The starting design is a nanobody modelled against a mostly helical surface of the cell division protein ZapA from Bacteroidota.

Target sequence: MEETININVSLGGIAIPLKVNVSDEANIRKIVKALDEQLIIYSRKYTGQNLQTLLSMLLIEQAITLSKLQQEHLFVEEELGGRLEQILSLFDTQV

Starting nanobody: QVQLQESGGGLVQPGGSLRLSCAASGTSISLGTMGWYRQAPGKERELVASILLLGGTDYAESVEGRFTISRDNVKNTLYLQMNSLKPEDTAMYYCRDYFTASWGQGTQVTVSS

The predicted pose of the binder on its target:
Amino acid sequence: MEETININVSLGGIAIPLKVNVSDEANIRKIVKALDEQLIIYSRKYTGQNLQTLLSMLLIEQAITLSKLQQEHLFVEEELGGRLEQILSLFDTQV
Amino acid sequence: QVQLQESGGGLVQPGGSLRLSCAASGTSISLGTMGWYRQAPGKERELVASILLLGGTDYAESVEGRFTISRDNVKNTLYLQMNSLKPEDTAMYYCRDYFTASWGQGTQVTVSS
Repeated sequence: MEETININVSLGGIAIPLKVNVSDEANIRKIVKALDEQLIIYSRKYTGQNLQTLLSMLLIEQAITLSKLQQEHLFVEEELGGRLEQILSLFDTQV
Repeated sequence: QVQLQESGGGLVQPGGSLRLSCAASGTSISLGTMGWYRQAPGKERELVASILLLGGTDYAESVEGRFTISRDNVKNTLYLQMNSLKPEDTAMYYCRDYFTASWGQGTQVTVSS
């Protein structure tokens, strides 16, 4: 059975309650801390912007980064799939 | 997992220059925001320079005009060019990848006469 715990994390000064698996707690805290650090960097670069705008910019960056990773993953799967098909066809045609 | 390896630290006289490197494996340097931090003995780790996905570069006031952050997507490497070094720049310097929440091991920079 996966044990769960209730934790609070902070992003932009906002406390967010989460129920997480005990095994994930450390990684989740690490991820949220890195997000909060990014938010601080954006707030220094874009002084005078409200929190909603800064969080939106952070969300956009995360989405762009995820999209780039997904495209790289799909390319690797297509290359590997194509190479496997080529290898399998060689076995079918070998005498 | 993601591996970040800093290098290029050393002993330098005041007014000298160093270029730090952070080689990344398991992730691409070009994917998102990255930064350089430093930690002097007995002090908290502080952000020195960052390269943002949405906004170019940003620097701490204490290093503005002296340090330059950059990256090379072909070599998958983040750089920090440090010019006009001062004794107060003495610290362990760390590479940070915010997307993976990863830190490097650090490279020591010592500026003394």

All structures and binding outcomes here are computed rather than measured. Residues are numbered sequentially along each chain, not by an antibody scheme.

The binder's CDR1 loop lies against the target's Glu61, Thr65, Lys68 and Leu69. CDR2 covers the target from Ile41 to Tyr46 and reaches Ile60, Glu61 and Ile64, while framework Leu47 also touches target Ile41. CDR3 meets the target's Lys30, Glu37, Gln38, Ile41, Thr65 and Leu69. Each mutant is made from and compared with the working design, the best one so far.

Binder Leu31 in CDR1 packs against target Lys68 and Leu69 and hydrogen-bonds to Thr65 through its backbone, while binder Arg96 in CDR3 forms a salt bridge with target Glu37. Is L31F + R96N harmful or helpful to the complex? It is predicted to be very harmful, and no reliable pose emerges. Losing the charge pair is a plausible cause, but the two replacements cannot be judged separately.

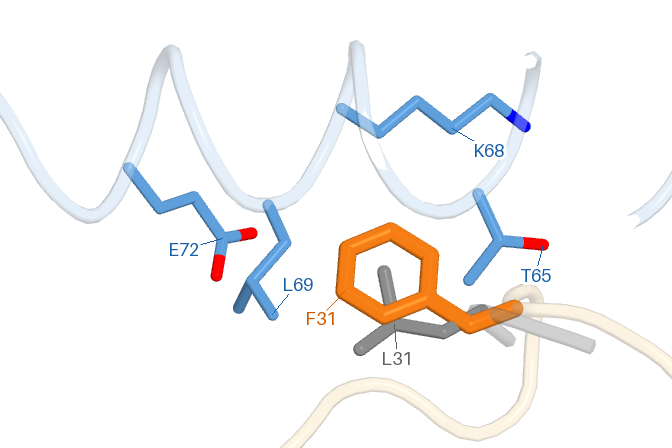
L31F beside target Thr65, Lys68 and Leu69, with the old side chain gray, the new one orange and target residues blue. Each close-up shows one of several predicted models, with close polar atoms joined by dashes; some don't hold up in repeat predictions, and the text doesn't count them.

Binder Leu54 in CDR2 packs against target Tyr42, Ile60 and Glu61, and its backbone hydrogen-bonds to Tyr42 and Tyr46. Is it true that L54T would leave binding unaffected? Yes, predicted binding is essentially unchanged, and the replacement is not kept. Threonine only grazes target Tyr46, but binder Thr33 gains a hydrogen bond to target Gln38, and binder Leu52 trades target Ile41 for Tyr46. These shifts may offset the loss.

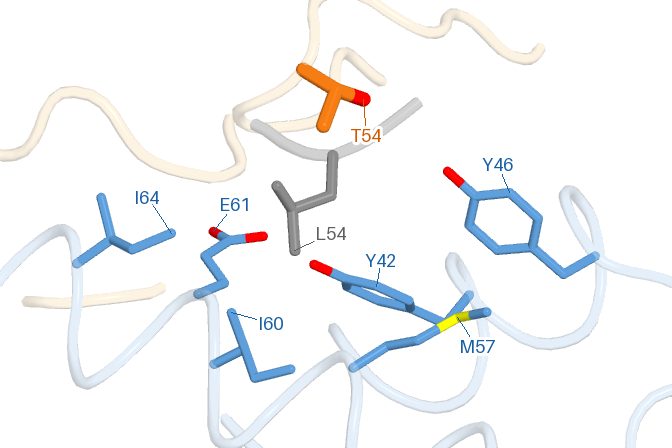
L54T with target Tyr42, Tyr46, Ile60 and Glu61.

Binder Leu52 in CDR2 rests on target Ile41, Tyr42 and Lys45. Briefly, what does L52K do to binding? It sharply impairs predicted binding, and the model cannot place the binder with confidence. Lysine probably fares badly because it brings a positive charge onto a nonpolar patch beside another lysine.

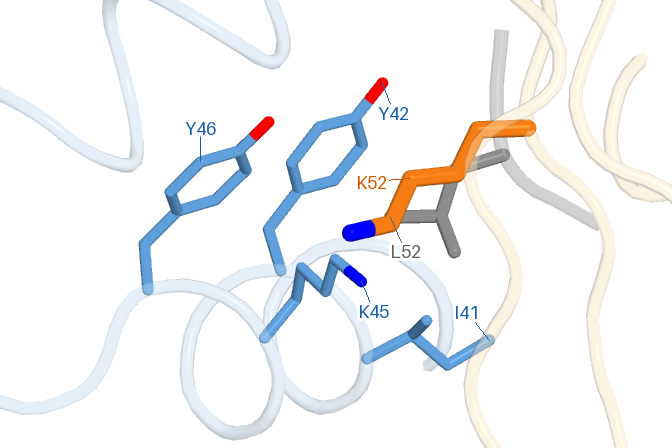
L52K laid onto the working design's pose, with target Ile41, Tyr42 and Lys45.

Binder Leu53 in CDR2 lies against target Glu61 and Ile64. Does L53I harm or help the complex? It does great harm in the prediction, leaving the pose uncertain. Isoleucine is as greasy as leucine but branches closer to the backbone, so shape may matter here.

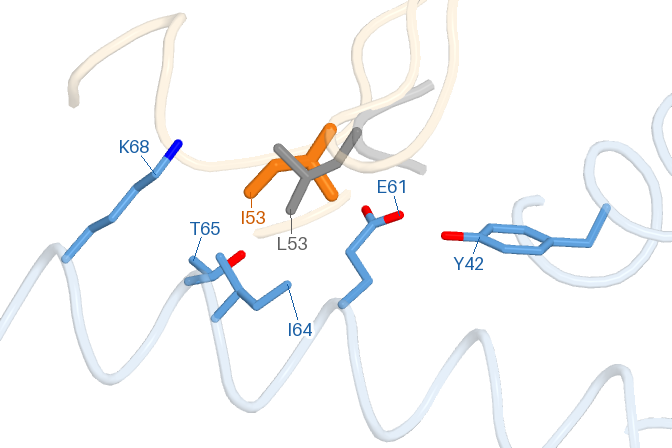
L53I with target Glu61, Ile64 and Thr65.

Binder Tyr98 in CDR3 spreads over target Glu37, Gln38 and Ile41. Would Y98L leave binding unaffected? No, binding is predicted to drop, and no dependable pose is found. Leucine likely cannot cover this partly polar surface as a flat ring does.

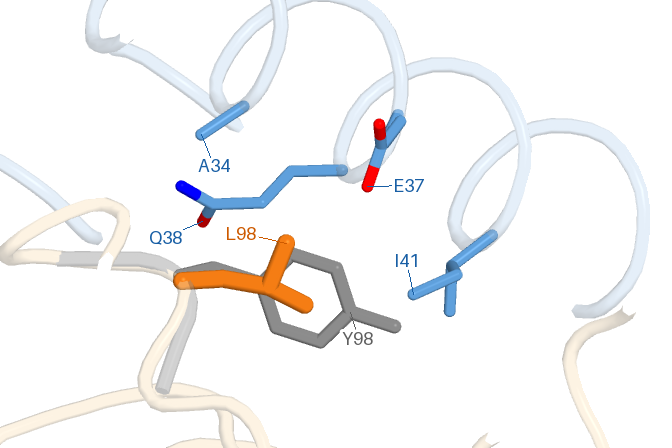
Y98L with target Ala34, Glu37, Gln38 and Ile41.

Binder Gly55 in CDR2 makes a backbone hydrogen bond to target Lys45. What does G55K mean for binding? Predicted binding is impaired, and the binder's placement becomes unsure. A positive charge may be unwelcome so near the target's Arg44 and Lys45.

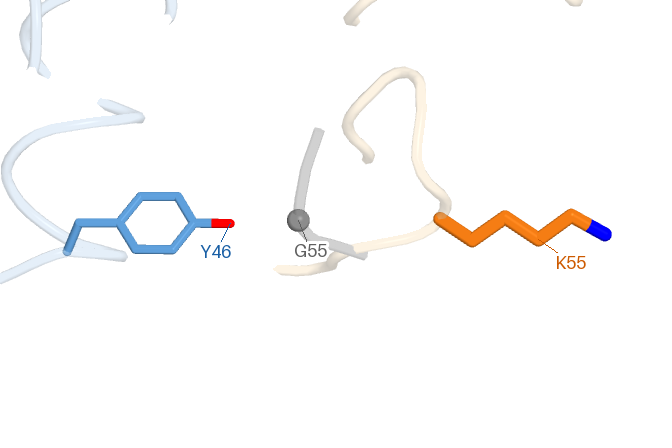
G55K laid onto the working design's pose, with target Tyr46.

Binder Asp58 in CDR2 forms a salt bridge with target Arg44. Is D58R harmful or helpful? It is computed to be very harmful, with no trustworthy pose. Reversing the charge presumably turns attraction into repulsion from target Arg44 and Lys45.

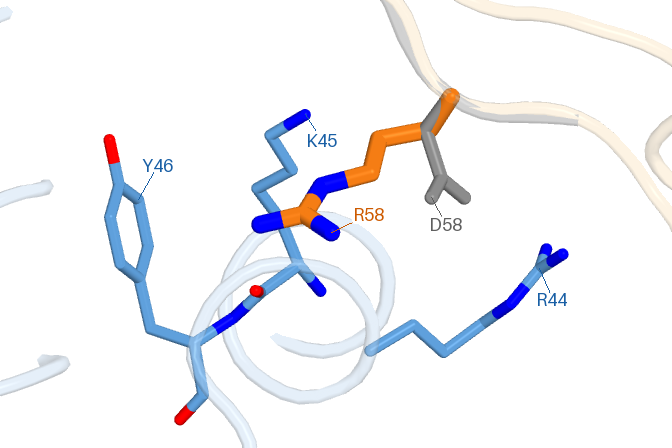
D58R laid onto the working design's pose, with target Arg44, Lys45 and Tyr46.

Binder Ser50 in CDR2 sits against target Ile41. Is it true that S50R would make no difference? No, predicted binding falls steeply, and the model settles on no convincing arrangement. A long, charged side chain probably crowds the isoleucine and comes too near target Arg44.

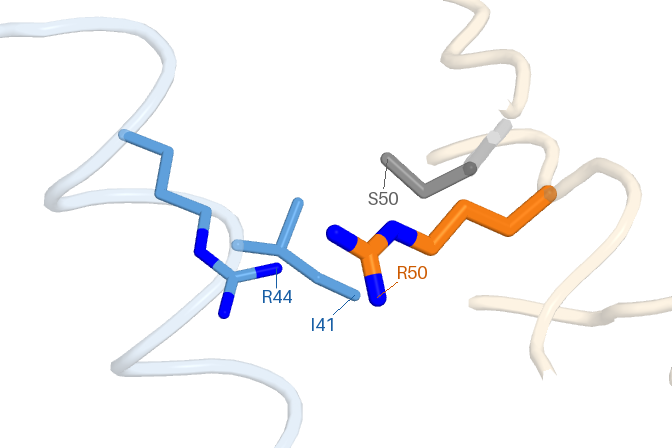
S50R with target Ile41 and Arg44.

Binder Thr33 in CDR1 hydrogen-bonds to target Glu61 through both backbone and side chain. In short, how does T33S affect binding? It improves predicted binding, and this mutant becomes the working design. Serine keeps the same bonds, while binder Asp58 gains contact with target Ile41 and binder Phe99 loses target Leu69. Dropping a methyl group may ease the fit, though the contacts do not clearly explain the gain.

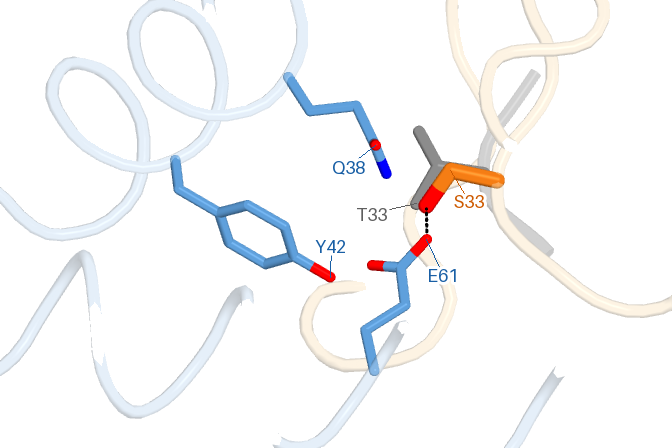
T33S with target Gln38, Tyr42 and Glu61.

In CDR2, binder Gly55 still has its backbone bond to target Lys45, and binder Asp58 now rests on target Ile41. Does G55W + D58Y harm or help the complex? It helps in the prediction, and both replacements are carried forward. Trp55 packs against target Tyr42, Tyr46 and Met57, hydrogen-bonds to Tyr42, and makes backbone bonds to Lys45 and Tyr46. Tyr58 lies along target Ile41, Arg44 and Lys45, while binder Leu54 gives up both target tyrosines. The rings probably bury more surface, though neither can be credited alone. Their fit suggests that the earlier trouble at these positions was positive charge more than size.

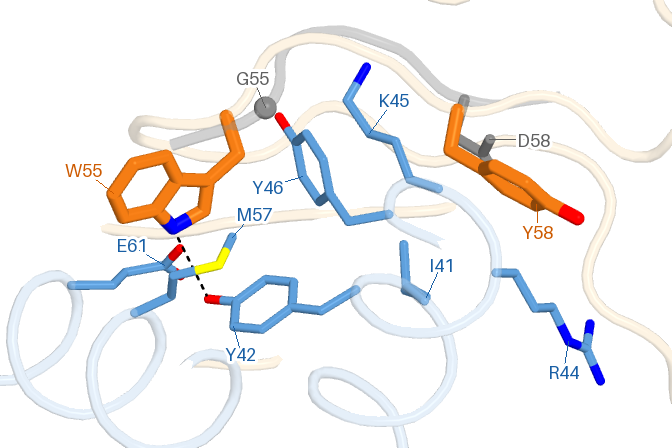
G55W + D58Y with target Ile41, Tyr42, Arg44, Lys45, Tyr46 and Met57.

Binder Tyr98 still covers target Glu37, Gln38 and Ile41. Would binding be unaffected by Y98K? No, it is expected to drop sharply, and the pose is left in doubt. Lysine could in principle pair with the glutamate, but a flexible chain seems a poor substitute for the ring.

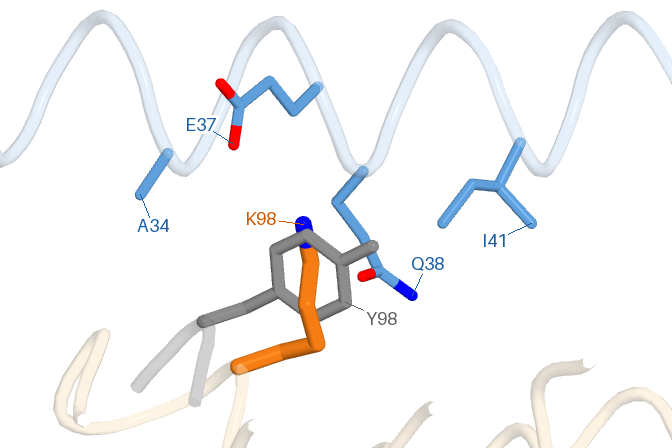
Y98K with target Glu37, Gln38 and Ile41.

Binder Leu54 now touches target Ile60 and Glu61. Briefly, what does L54M do? It has no real effect on predicted binding and is set aside. Methionine packs against target Ile64 instead, and binder Trp55 picks up target Ile60. Together with the threonine result, this suggests a tolerant position.

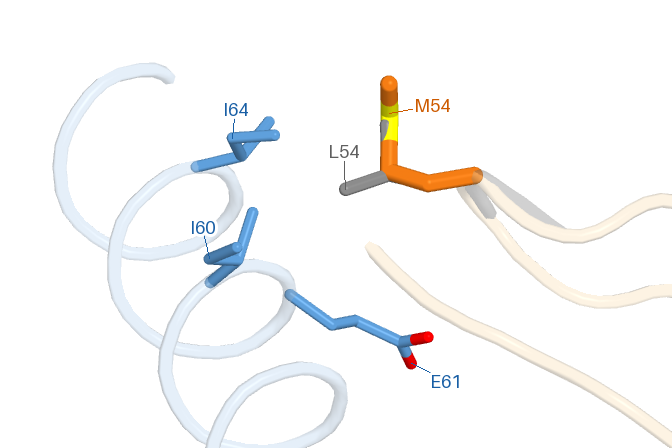
L54M with target Ile60, Glu61 and Ile64.

With binder Tyr98 lying across target Glu37, Gln38 and Ile41, is Y98I harmful or helpful? The prediction is that it is very harmful. Isoleucine reaches only Glu37. New hydrogen bonds, from binder Tyr37 to target Glu37 and from the binder's Leu53 backbone to target Glu61, apparently cannot make up for the lost coverage.

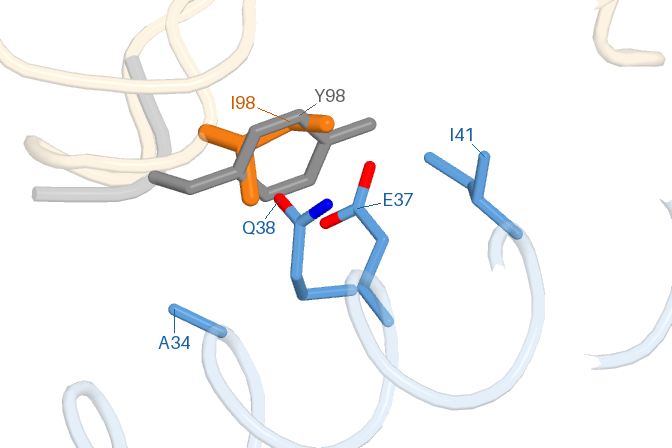
Y98I with target Glu37, Gln38 and Ile41.

Is it true that Y98H, which sets a different ring where binder Tyr98 meets target Glu37, Gln38 and Ile41, would leave binding unaffected? No, predicted binding drops. Histidine keeps those contacts and adds a hydrogen bond to the backbone of target Ala34, while binder Leu54 loses target Ile60. The contacts do not readily explain the drop, but the smaller, more polar ring may pack less well.

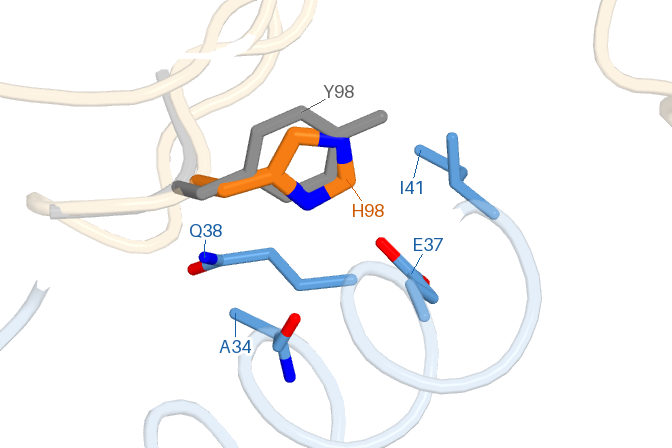
Y98H with target Ala34, Glu37, Gln38 and Ile41.

Binder Thr100 in CDR3 has no consistent contact with the target. What does T100W mean for binding? Predicted binding improves, and the replacement joins the working design. Tryptophan reaches target Leu69, and binder Leu31 adds packing against target Thr65, although binder Leu54 loses target Ile60. The large ring probably extends the nonpolar edge of the interface.

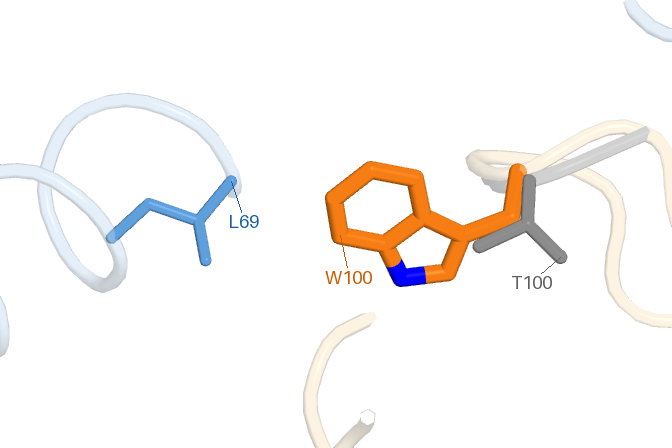
T100W with target Leu69.

Binder Thr57 in CDR2 hydrogen-bonds to target Lys45 through its backbone. Does T57M harm or help? Neither, as it is predicted to be roughly neutral, and it is not adopted. Methionine keeps the bond and adds nothing, as might be expected where only the main chain engages the target.

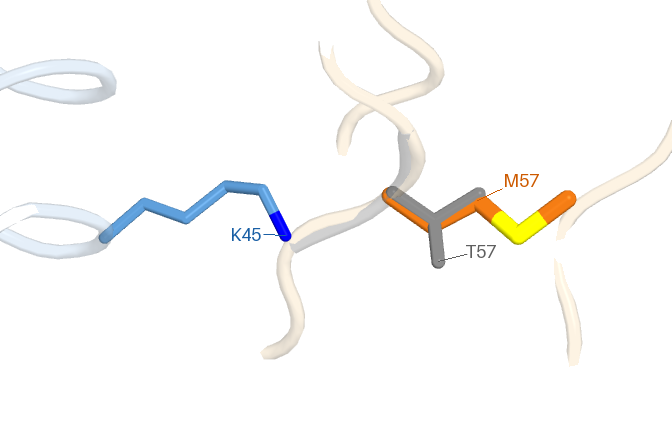
T57M with target Lys45.

Binder Leu53 packs against target Glu61 and Ile64, and binder Tyr98 against target Glu37, Gln38 and Ile41. Would L53F + Y98S leave binding unaffected? No, computed binding falls a long way. Phe53 keeps the leucine's partners, while Ser98 offers only a hydrogen bond to target Gln38. Among other shifts, binder Ser30 loses its backbone bond to target Lys68 and binder Ser50 leaves target Ile41. The other mutants at position 98 make the missing tyrosine the likelier cause, but Phe53 may contribute.

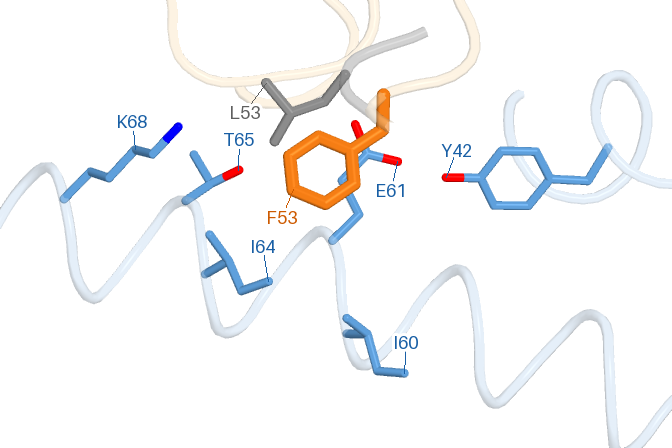
L53F with target Glu61, Ile64 and Thr65.

Binder Leu31 packs against target Thr65, Lys68 and Leu69, with a backbone bond to Thr65, and binder Leu52 rests on target Ile41 and Tyr42. In short, how does L31Y + L52F affect binding? The predicted effect is negligible, so the working design stands. Tyr31 keeps the backbone bond and trades packing on Thr65 for target Glu72, while Phe52 keeps the leucine's partners. Backbone bonding to target Glu61 moves from binder Ser33 to binder Leu53 and Leu54. Both positions seem to accept rings, which hints that R96N was the costlier half of the first mutant.

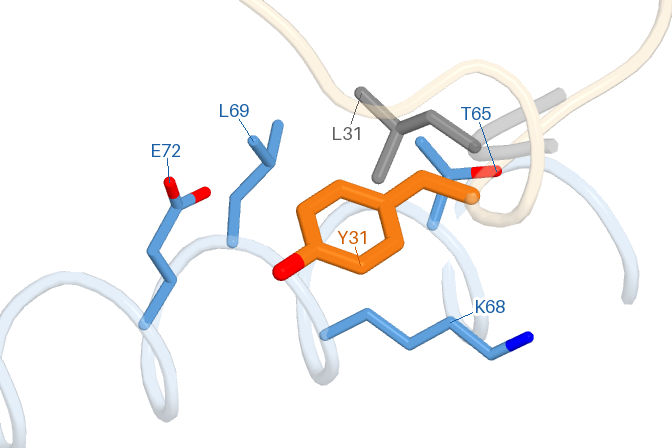
L31Y with target Thr65, Lys68, Leu69 and Glu72.

The best design overall carries T33S + G55W + D58Y + T100W. It is predicted to bind far better than the start, with moderate confidence in the modelled interface.

Final nanobody: QVQLQESGGGLVQPGGSLRLSCAASGTSISLGSMGWYRQAPGKERELVASILLLWGTYYAESVEGRFTISRDNVKNTLYLQMNSLKPEDTAMYYCRDYFWASWGQGTQVTVSS

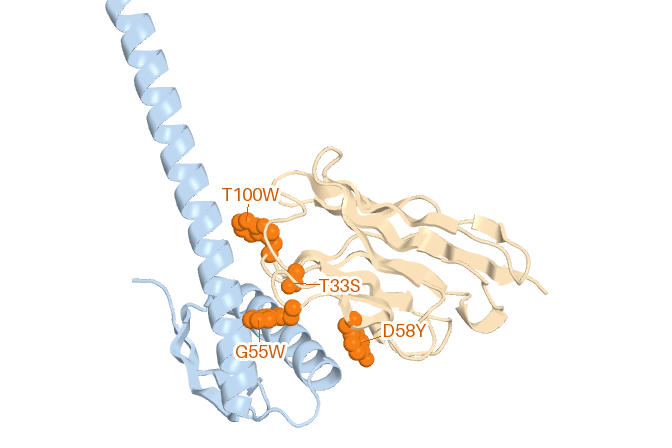
The final complex, with the target pale blue, the binder pale orange and side chains that differ from the start as orange spheres.

On this target, the predictions favor a binder that covers nonpolar patches broadly and keeps a few polar anchors. Around target Ile41 they favor tyrosine at binder position 98, which every alternative tried fails to match, along with a small residue at 50 and a nonpolar one at 52. Tryptophan at 55 and tyrosine at 58, tested as a pair, suit the target's Ile41 to Tyr46 stretch. Leucine at 53 suits target Ile64, and leucine at 31, phenylalanine at 99 and tryptophan at 100 gather around target Leu69. The favored polar anchors are serine at 33 for target Glu61 and, less certainly, arginine at 96 for target Glu37. Positions 54 and 57 appear forgiving. The predictions argue against isoleucine at 53, against giving up Tyr98, and against positive charge at 50, 52, 55 or 58, near the target's Arg44 and Lys45.